Designing a nanobody against a BioF2-like acetyltransferase domain protein

The target is a BioF2-like acetyltransferase domain-containing protein from Candidatus Methanoperedens nitroreducens, possibly just one domain of it. The binder is a nanobody of 113 residues.

Target sequence: MLSNKFRKNLRKGEKNIKKKIGNIEFKKFPTTNSLEKNLNDFWKMHQKKMNYQDVPGLSETQKGFLTDVAEKFAQNGWLNLSFLDVNGQHVSGVLGFEYSGKYYYYQTAFDPNYSYSLVIFIYYIS

Starting nanobody: QVQLQESGGGLVQPGGSLRLSCAASGTDSIIPYMGWYRQAPGKERELVASIVFPGYTYYAESVEGRFTISRDNVKNTLYLQMNSLKPEDTAMYYCRDEQYGSWGQGTQVTVSS

The predicted pose of the binder on its target:
């Protein structure tokens, strides 16, 4: 849980970010429509995150497994594949699901070229 | 934050069975993505099985049909049932919270001929 001081600083930072960088949009892709493309976008950003953190990324086997799970969840209406966009570019994202009214995450991603991306995304999904 | 503690390893004859447990503490929430890994001496740690809530599973080809991953959401405990054990299954076995990358300390499984 984020502290009250941290949350207050996030809201202040968000105003400054909108002045400097432009439009922020939240996008959800819960269905099979364009799923392959959106998952590829997520995995590319996830690899950038892992490279930035100097941590091994997921294996191709693990990505394949989570991709298969995402397809099943999309068919059942459970998929949570979502992005935070700035000026039409994905800067952070979540791959997970919604089930029985609860929200779960398998993996998160952010583009390290945007210093604000992790902070804003954590605030938004908390 | 989340702490993982494996148990259930030991010495067993080829063809035998063991059941590994991984108790998760430090959270009341279901951990949505977990896995079992193993590392034999001189080798890299490898994925053995994964489970994604509410119950989708993956198995490495080398263990499929012999190992079963499962979980008890009330106890917040992950299991690996290991049947028809072979000497090549000898390794240190680790539980992992795949969401955050947390590891347990490991439990040794030794299958002696």
């Amino acid at each position: 849980m984020l502290s009250n001081k941290f949350r207050k600083n996030l809201r202040k930072g968000e105003k400054n970010i909108k002045k400097k960088i432009g439009n922020i949009e939240f996008k959800k892709f819960p269905t099979t429509n364009s799923l392959e493309k959106n998952l590829n976008d997520f995995w590319k950003m996830h690899q950038k995150k892992m490279n930035y953190q100097d941590v091994p990324g997921l294996s191709e086997t693990q990505k394949g497994f989570l991709t298969d799970v995402a397809e099943k969840f999309a068919q059942n209406g459970w998929l949570n594949l979502s992005f935070l966009d700035v000026n039409g570019q994905h800067v952070s994202g979540v791959l997970g699901f919604e089930y029985s009214g609860k929200y779960y995450y398998y993996q998160t991603a952010f583009d390290p070229n945007y210093s604000y991306s992790l902070v804003i995304f954590i605030y938004y999904i908390s | 934050q989340v702490q993982l503690q494996e148990s259930g390893g030991g010495l067993v004859q080829p063809g035998g069975s063991l059941r590994l447990s991984c108790a998760a503490s430090g959270t009341d929430s279901i951990i949505p993505y977990m896995g079992w890994y193993r590392q034999a001496p001189g080798k890299e740690r490898e994925l053995v099985a994964s489970i994604v809530f509410p119950g989708y599973t993956y198995y490495a080809e080398s263990v499929e049909g012999r190992f079963t991953i499962s979980r008890d959401n009330v106890k917040n405990t992950l299991y690996l049932q290991m049947n028809s054990l072979k000497p090549e299954d000898t390794a240190m076995y680790y539980c992992r919270d795949e969401q955050y990358g947390s590891w347990g300390q490991g439990t040794q499984v030794t299958v002696s001929s």

The site on the target has a helical part, made of Thr61, Gln62, Phe65, Leu66, Val69, Lys72 and Phe73, and a strand part, made of Phe97, Tyr99, Tyr104, Tyr105, Tyr106 and Gln107. The nanobody meets it mainly through its loops CDR1, CDR2 and CDR3. Residues are numbered sequentially along each chain, not by an antibody scheme.

All structures and binding effects described here are computed, not measured. Each candidate makes a substitution in the incumbent, the best design so far, and is compared with it.

Q: The binder's Tyr56, in CDR2, rests against target Val69, Lys72 and Phe73. What comes of changing tyrosine 56 to phenylalanine?

A: Predicted affinity is about the same, and the incumbent stays. Phe56 keeps those contacts and also meets target Phe65, which suggests that the hydroxyl adds little.

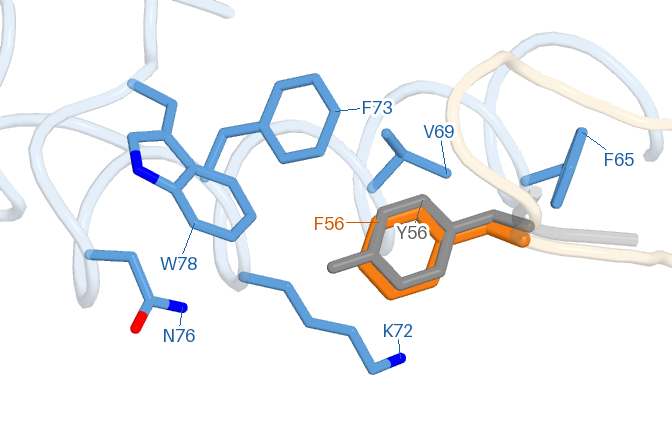
Tyrosine 56 to phenylalanine, with the old side chain in gray, the new one in orange and target residues, including Phe65, Val69, Lys72 and Phe73, in blue. Throughout, dashed lines are the polar contacts of just the one model drawn; only those that persist from model to model count as bonds in the text.

Q: Also in CDR2, Tyr58 lies against target Thr61 and Phe65. How does changing tyrosine 58 to isoleucine fare?

A: The prediction is roughly level, so tyrosine is kept. Ile58 touches Phe65 but not Thr61. A nonpolar contact with Phe65 seems to be enough here.

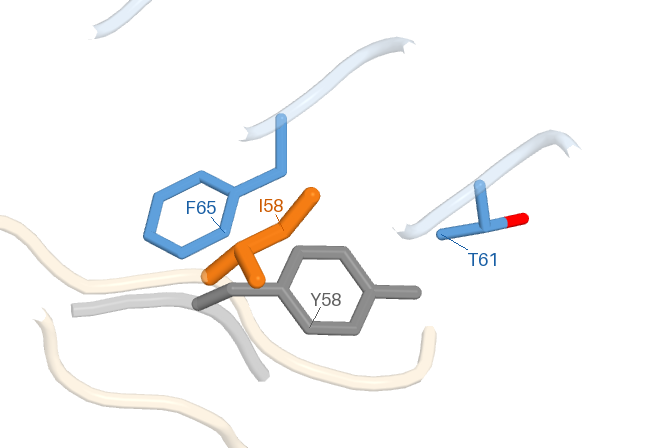
Tyrosine 58 to isoleucine, beside target Thr61 and Phe65.

Q: In CDR1, Tyr33 contacts target Phe65, Leu66 and Tyr106. What follows from changing tyrosine 33 to phenylalanine?

A: Expected affinity hardly moves, and the substitution is not adopted. Phe33 has the same partners, so the ring probably does the work.

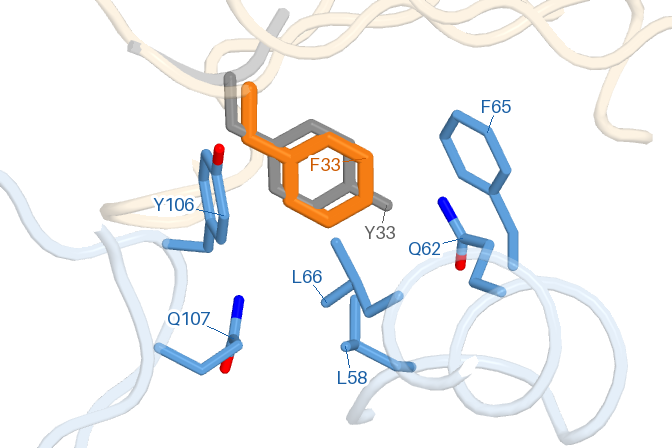
Tyrosine 33 to phenylalanine, among target residues including Phe65, Leu66 and Tyr106.

Q: Ser50 of CDR2 sits against target Phe65. What is the effect of changing serine 50 to lysine?

A: This candidate comes out behind in the prediction and is dropped. It cannot be placed reliably on the target, so there are no new contacts to read. A long, charged side chain may fit poorly where a small one adjoins an aromatic ring.

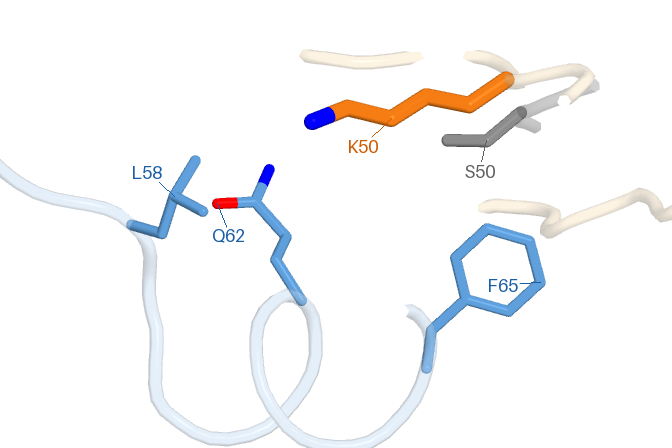
Serine 50 to lysine, with target Leu58, Gln62 and Phe65.

Q: Val52 of CDR2 touches target Phe65 and Tyr106. What happens on changing valine 52 to phenylalanine?

A: The substitution is expected to enhance affinity greatly, and the candidate becomes the incumbent. Phe52 contacts target Phe65, Leu66, Val69, Phe73 and Phe97. The larger ring likely fills a hydrophobic hollow between the helical and strand parts that valine only partly occupies. Elsewhere, binder Gln99 gains a hydrogen bond to the backbone of target Tyr106, while the backbone of binder Phe53 loses its hydrogen bond to that residue.

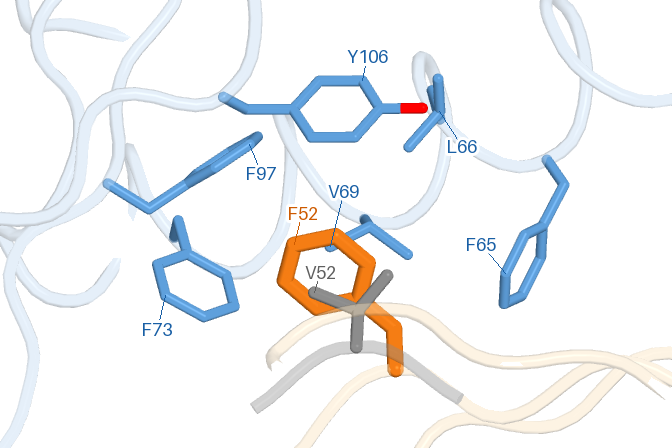
Valine 52 to phenylalanine, with target Phe65, Leu66, Val69, Phe73, Phe97 and Tyr106.

Q: Pro32 of CDR1 touches target Tyr106 in the starting design but has no lasting contact in the incumbent. What does changing proline 32 to isoleucine do?

A: It comes out ahead in the prediction, and Ile32 joins Phe52 in the incumbent. Ile32 lies against target Tyr104 and Tyr106, and binder Ile30 now reaches Tyr104 too, although Phe52 loses touch with target Phe73. A branched hydrocarbon plausibly suits these tyrosine rings, and removing proline may also let the loop settle closer.

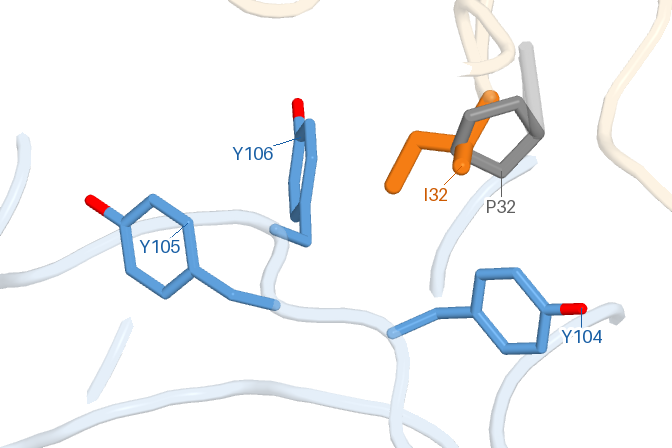
Proline 32 to isoleucine, next to target Tyr104, Tyr105 and Tyr106.

Q: The binder's Tyr56 now contacts target Phe65, Val69, Lys72 and Phe73. How does changing tyrosine 56 to isoleucine turn out?

A: It is expected to reduce affinity, so the incumbent stands. Ile56 retains Phe65, Val69 and Lys72 but misses Phe73. Being hydrophobic is apparently not enough without the reach and flat face of a ring.

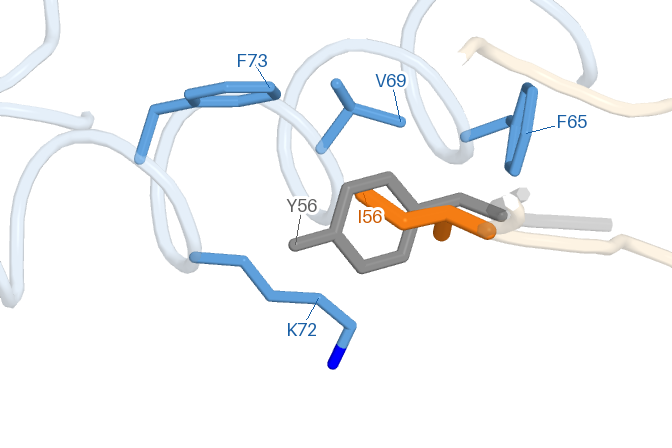
Tyrosine 56 to isoleucine, with target Phe65, Val69, Lys72 and Phe73.

Q: With binder Tyr56 on that same helical patch, what about changing tyrosine 56 to serine?

A: The prediction puts this candidate behind, and it is set aside. Ser56 touches only target Phe65, and binder Ile30 leaves target Tyr104. Binder Phe52 picks up target Phe73 and Tyr106, and binder Phe53 picks up target Phe97, but these gains seem not to replace the lost ring.

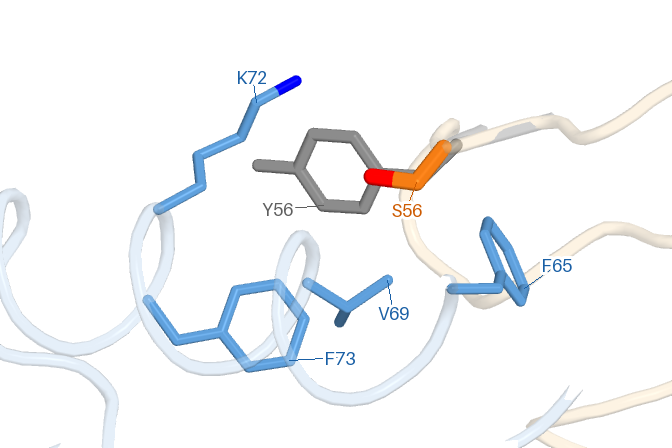
Tyrosine 56 to serine, with target Phe65, Val69, Lys72 and Phe73.

Q: Ile32 of CDR1 leans on target Tyr104 and Tyr106. What results from changing isoleucine 32 to arginine?

A: The candidate comes out far behind in the prediction, and isoleucine stays. Arg32 keeps only Tyr104. Binder Ile30, Tyr33 and Pro54 lose target Tyr104, Tyr106 and Tyr99, respectively. Some contacts appear, including a hydrogen bond from framework Tyr37 to target Gln62, but the long, charged side chain probably unsettles the packing along the strands.

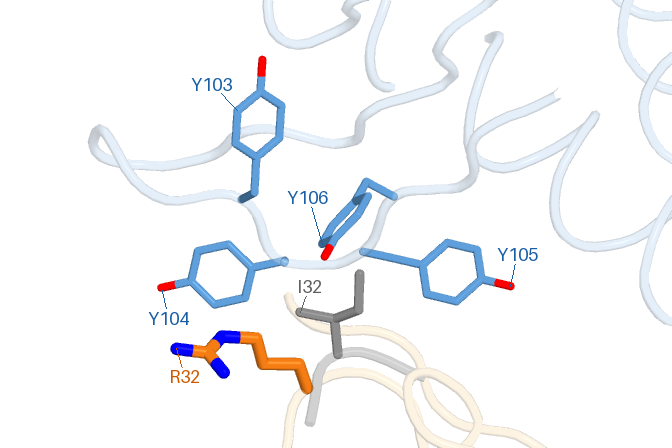
Isoleucine 32 to arginine, beside target Tyr103, Tyr104, Tyr105 and Tyr106.

Q: Phe52 of CDR2 sits among target Phe65, Leu66, Val69 and Phe97. What comes of changing phenylalanine 52 to tyrosine?

A: This is expected to reduce affinity sharply, and phenylalanine is retained. No trustworthy bound arrangement emerges, so the reason can only be inferred. The added hydroxyl may lack both room and a hydrogen-bond partner among these nonpolar neighbours.

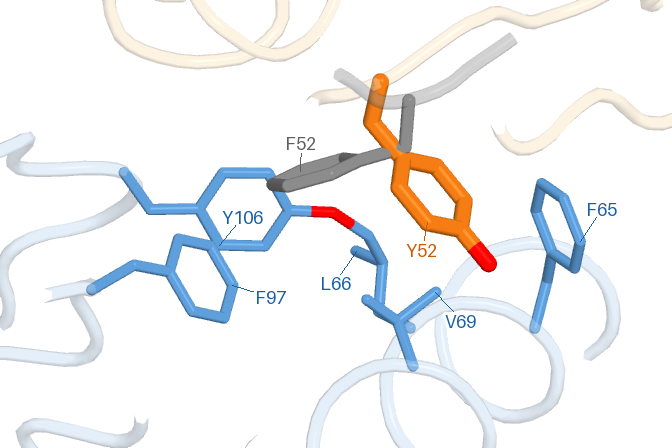
Phenylalanine 52 to tyrosine, with target Phe65, Leu66, Val69, Phe97 and Tyr106.

Q: Binder Tyr56 spans target Phe65, Val69, Lys72 and Phe73. How does changing tyrosine 56 to glutamine compare?

A: It falls behind the incumbent in the prediction and is not kept. Like isoleucine and serine, Gln56 misses Phe73, though it holds the other partners. Binder Ile32 and Phe53 gain target Phe97 and binder Phe52 gains target Phe73, while binder Ile30 loses target Tyr104. A flexible amide seems a poor stand-in for a ring.

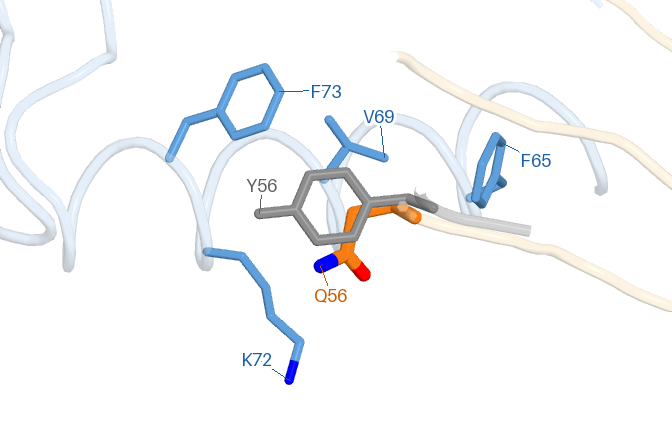
Tyrosine 56 to glutamine, with target Phe65, Val69, Lys72 and Phe73.

Q: Tyr58 of CDR2 still meets target Thr61 and Phe65. What happens on changing tyrosine 58 to lysine?

A: Affinity is expected to be reduced, so tyrosine remains. Lys58 touches only Phe65, while binder Phe52 gains target Phe73 and binder Ile30 loses target Tyr104. Isoleucine at position 58 also gives up Thr61, without penalty in the starting design, so a charge beside Phe65 is the likelier cause.

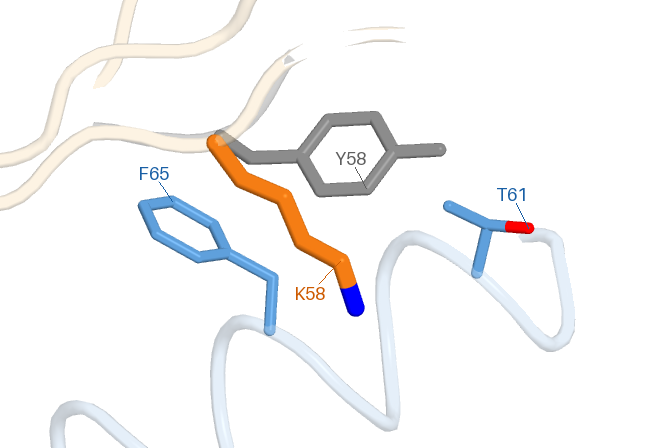
Tyrosine 58 to lysine, beside target Thr61 and Phe65.

Q: In the incumbent, with Phe52 and Ile32 present, Tyr56 covers target Phe65, Val69, Lys72 and Phe73. What does changing tyrosine 56 to phenylalanine do in this setting?

A: The two designs come out about even in the prediction, and the incumbent holds. Phe56 keeps all those partners, and binder Phe52 gains target Phe73. Of the side chains tried at position 56, only the aromatic ones reach Phe73, which may explain why they fare better.

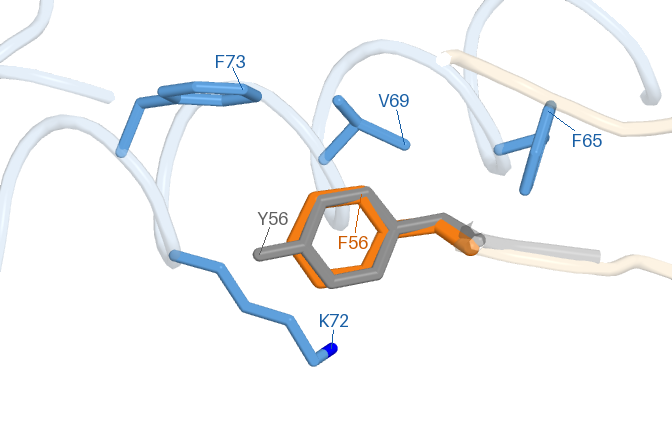
Tyrosine 56 to phenylalanine, with target Phe65, Val69, Lys72 and Phe73.

Q: Arg96 of CDR3 only grazes target Gln62. What is the effect of changing arginine 96 to asparagine?

A: The substitution is expected to reduce affinity and is discarded. Asn96 makes no persistent contact with the target, while binder Ile32, Tyr37 and Phe52 gain contacts with target Phe97, Gln62 and Phe73, respectively. The contacts do not explain this result.

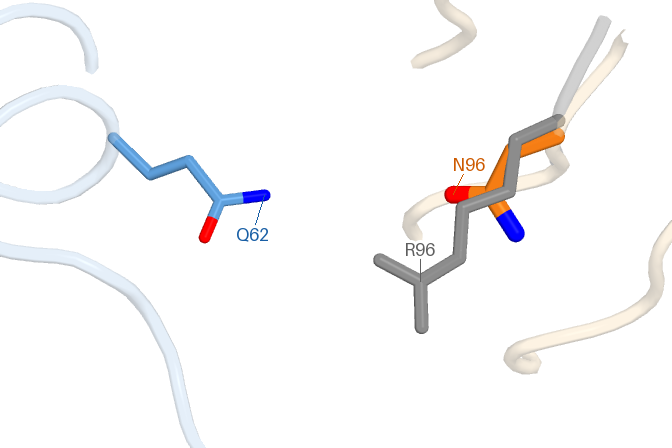
Arginine 96 to asparagine, with target Gln62.

Q: Glu98 of CDR3 forms a hydrogen bond with target Gln62. What follows from changing glutamate 98 to lysine?

A: The prediction leaves this candidate far behind, and glutamate stays. How the variant would sit on the target is uncertain. Lysine reverses the charge and cannot accept a hydrogen bond as a carboxylate does, so it probably breaks the link to Gln62.

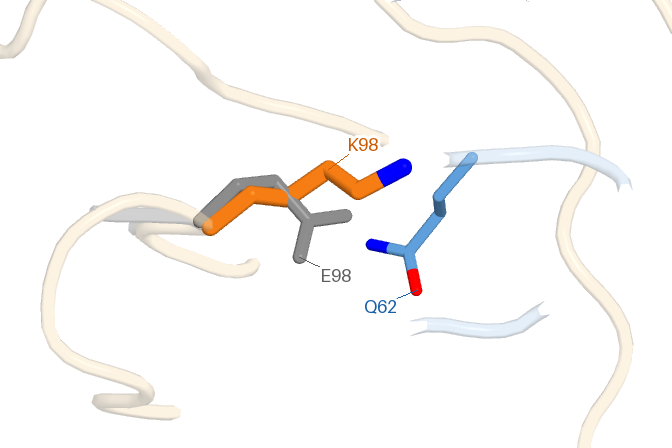
Glutamate 98 to lysine near target Gln62, with the variant overlaid on the incumbent's pose.

Q: Thr57 of CDR2 has just a faint contact with target Phe65. How does changing threonine 57 to arginine fare?

A: Predicted affinity is essentially unchanged, as is the incumbent. Arg57 likewise only brushes Phe65. This side chain probably points mostly into solvent, where size and charge matter less.

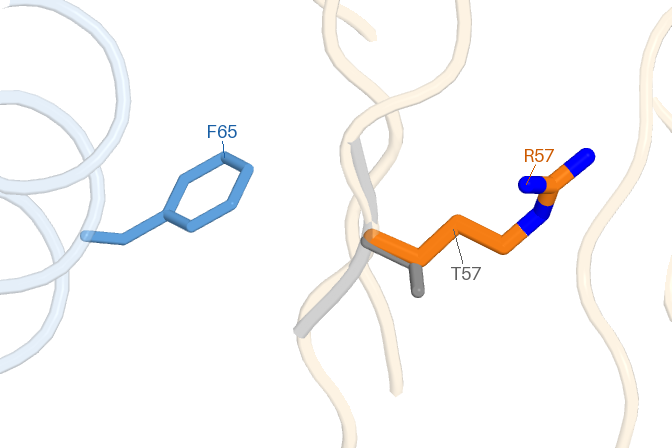
Threonine 57 to arginine, with target Phe65.

Q: Gln99 of CDR3 hydrogen-bonds to the backbone of target Tyr105 and Tyr106, rests against Tyr106, and bonds through its own backbone to target Gln107. What comes of changing glutamine 99 to arginine?

A: It comes out behind in the prediction, so glutamine is kept. Arg99 preserves the bond to Tyr105 and the packing against Tyr106 but loses the bonds to Tyr106 and Gln107. Among other shifts, binder Ile32 loses target Tyr106 and binder Phe53 loses target Tyr104. Glutamine's amide both donates and accepts hydrogen bonds, which likely suits a strand backbone better than arginine's donor-only group.

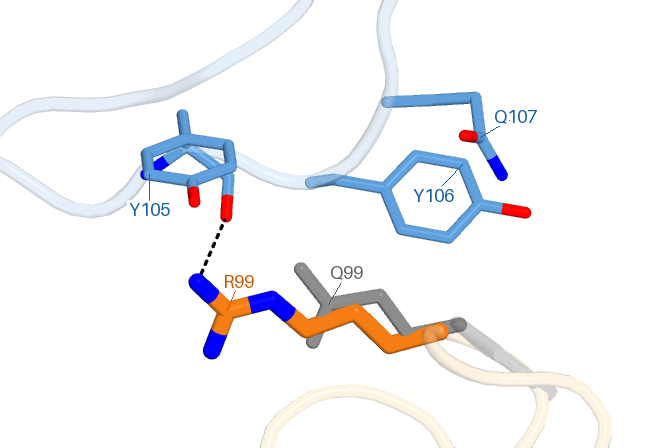
Glutamine 99 to arginine, beside target Tyr105, Tyr106 and Gln107.

The best design overall carries two substitutions, valine 52 to phenylalanine and proline 32 to isoleucine. It comes out far ahead of the starting nanobody in the prediction, and its interface is modelled with moderate confidence.

Final nanobody: QVQLQESGGGLVQPGGSLRLSCAASGTDSIIIYMGWYRQAPGKERELVASIFFPGYTYYAESVEGRFTISRDNVKNTLYLQMNSLKPEDTAMYYCRDEQYGSWGQGTQVTVSS

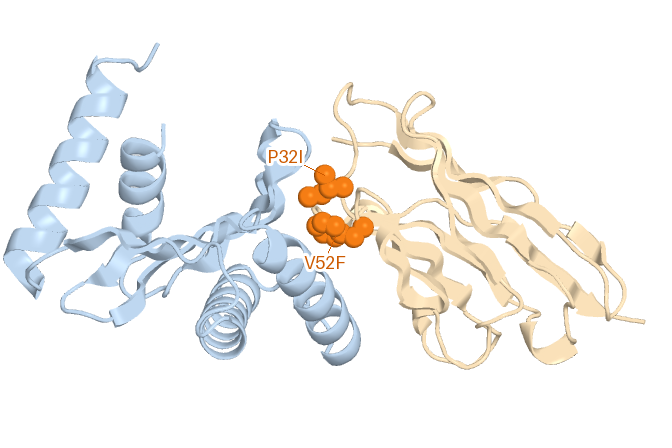
The whole final complex, with the target in pale blue, the binder in pale orange and the substituted side chains, Ile32 and Phe52, as orange spheres.

Against this target, the predictions favor a nonpolar, largely aromatic binder surface over target Phe65 and its neighbours. Binder position 52 does best with phenylalanine. Position 56 wants an aromatic ring that reaches target Phe73, and both it and position 33 accept tyrosine or phenylalanine. Position 58 takes tyrosine or isoleucine, while isoleucine at position 32 covers target Tyr104 and Tyr106. Binder Ile30, Phe53 and Pro54 add packing but are untested by substitution. The polar links come from CDR3, with Glu98 bonding to target Gln62 and Gln99 to the target's strand backbone.

The predictions most strongly disfavor tyrosine at binder position 52, arginine at 32 and lysine at 98. They also count against lysine at 50 or 58, isoleucine, serine or glutamine at 56, asparagine at 96 and arginine at 99. Of the positions given a new positive charge, only 57, at the fringe of the interface, takes it without a predicted cost.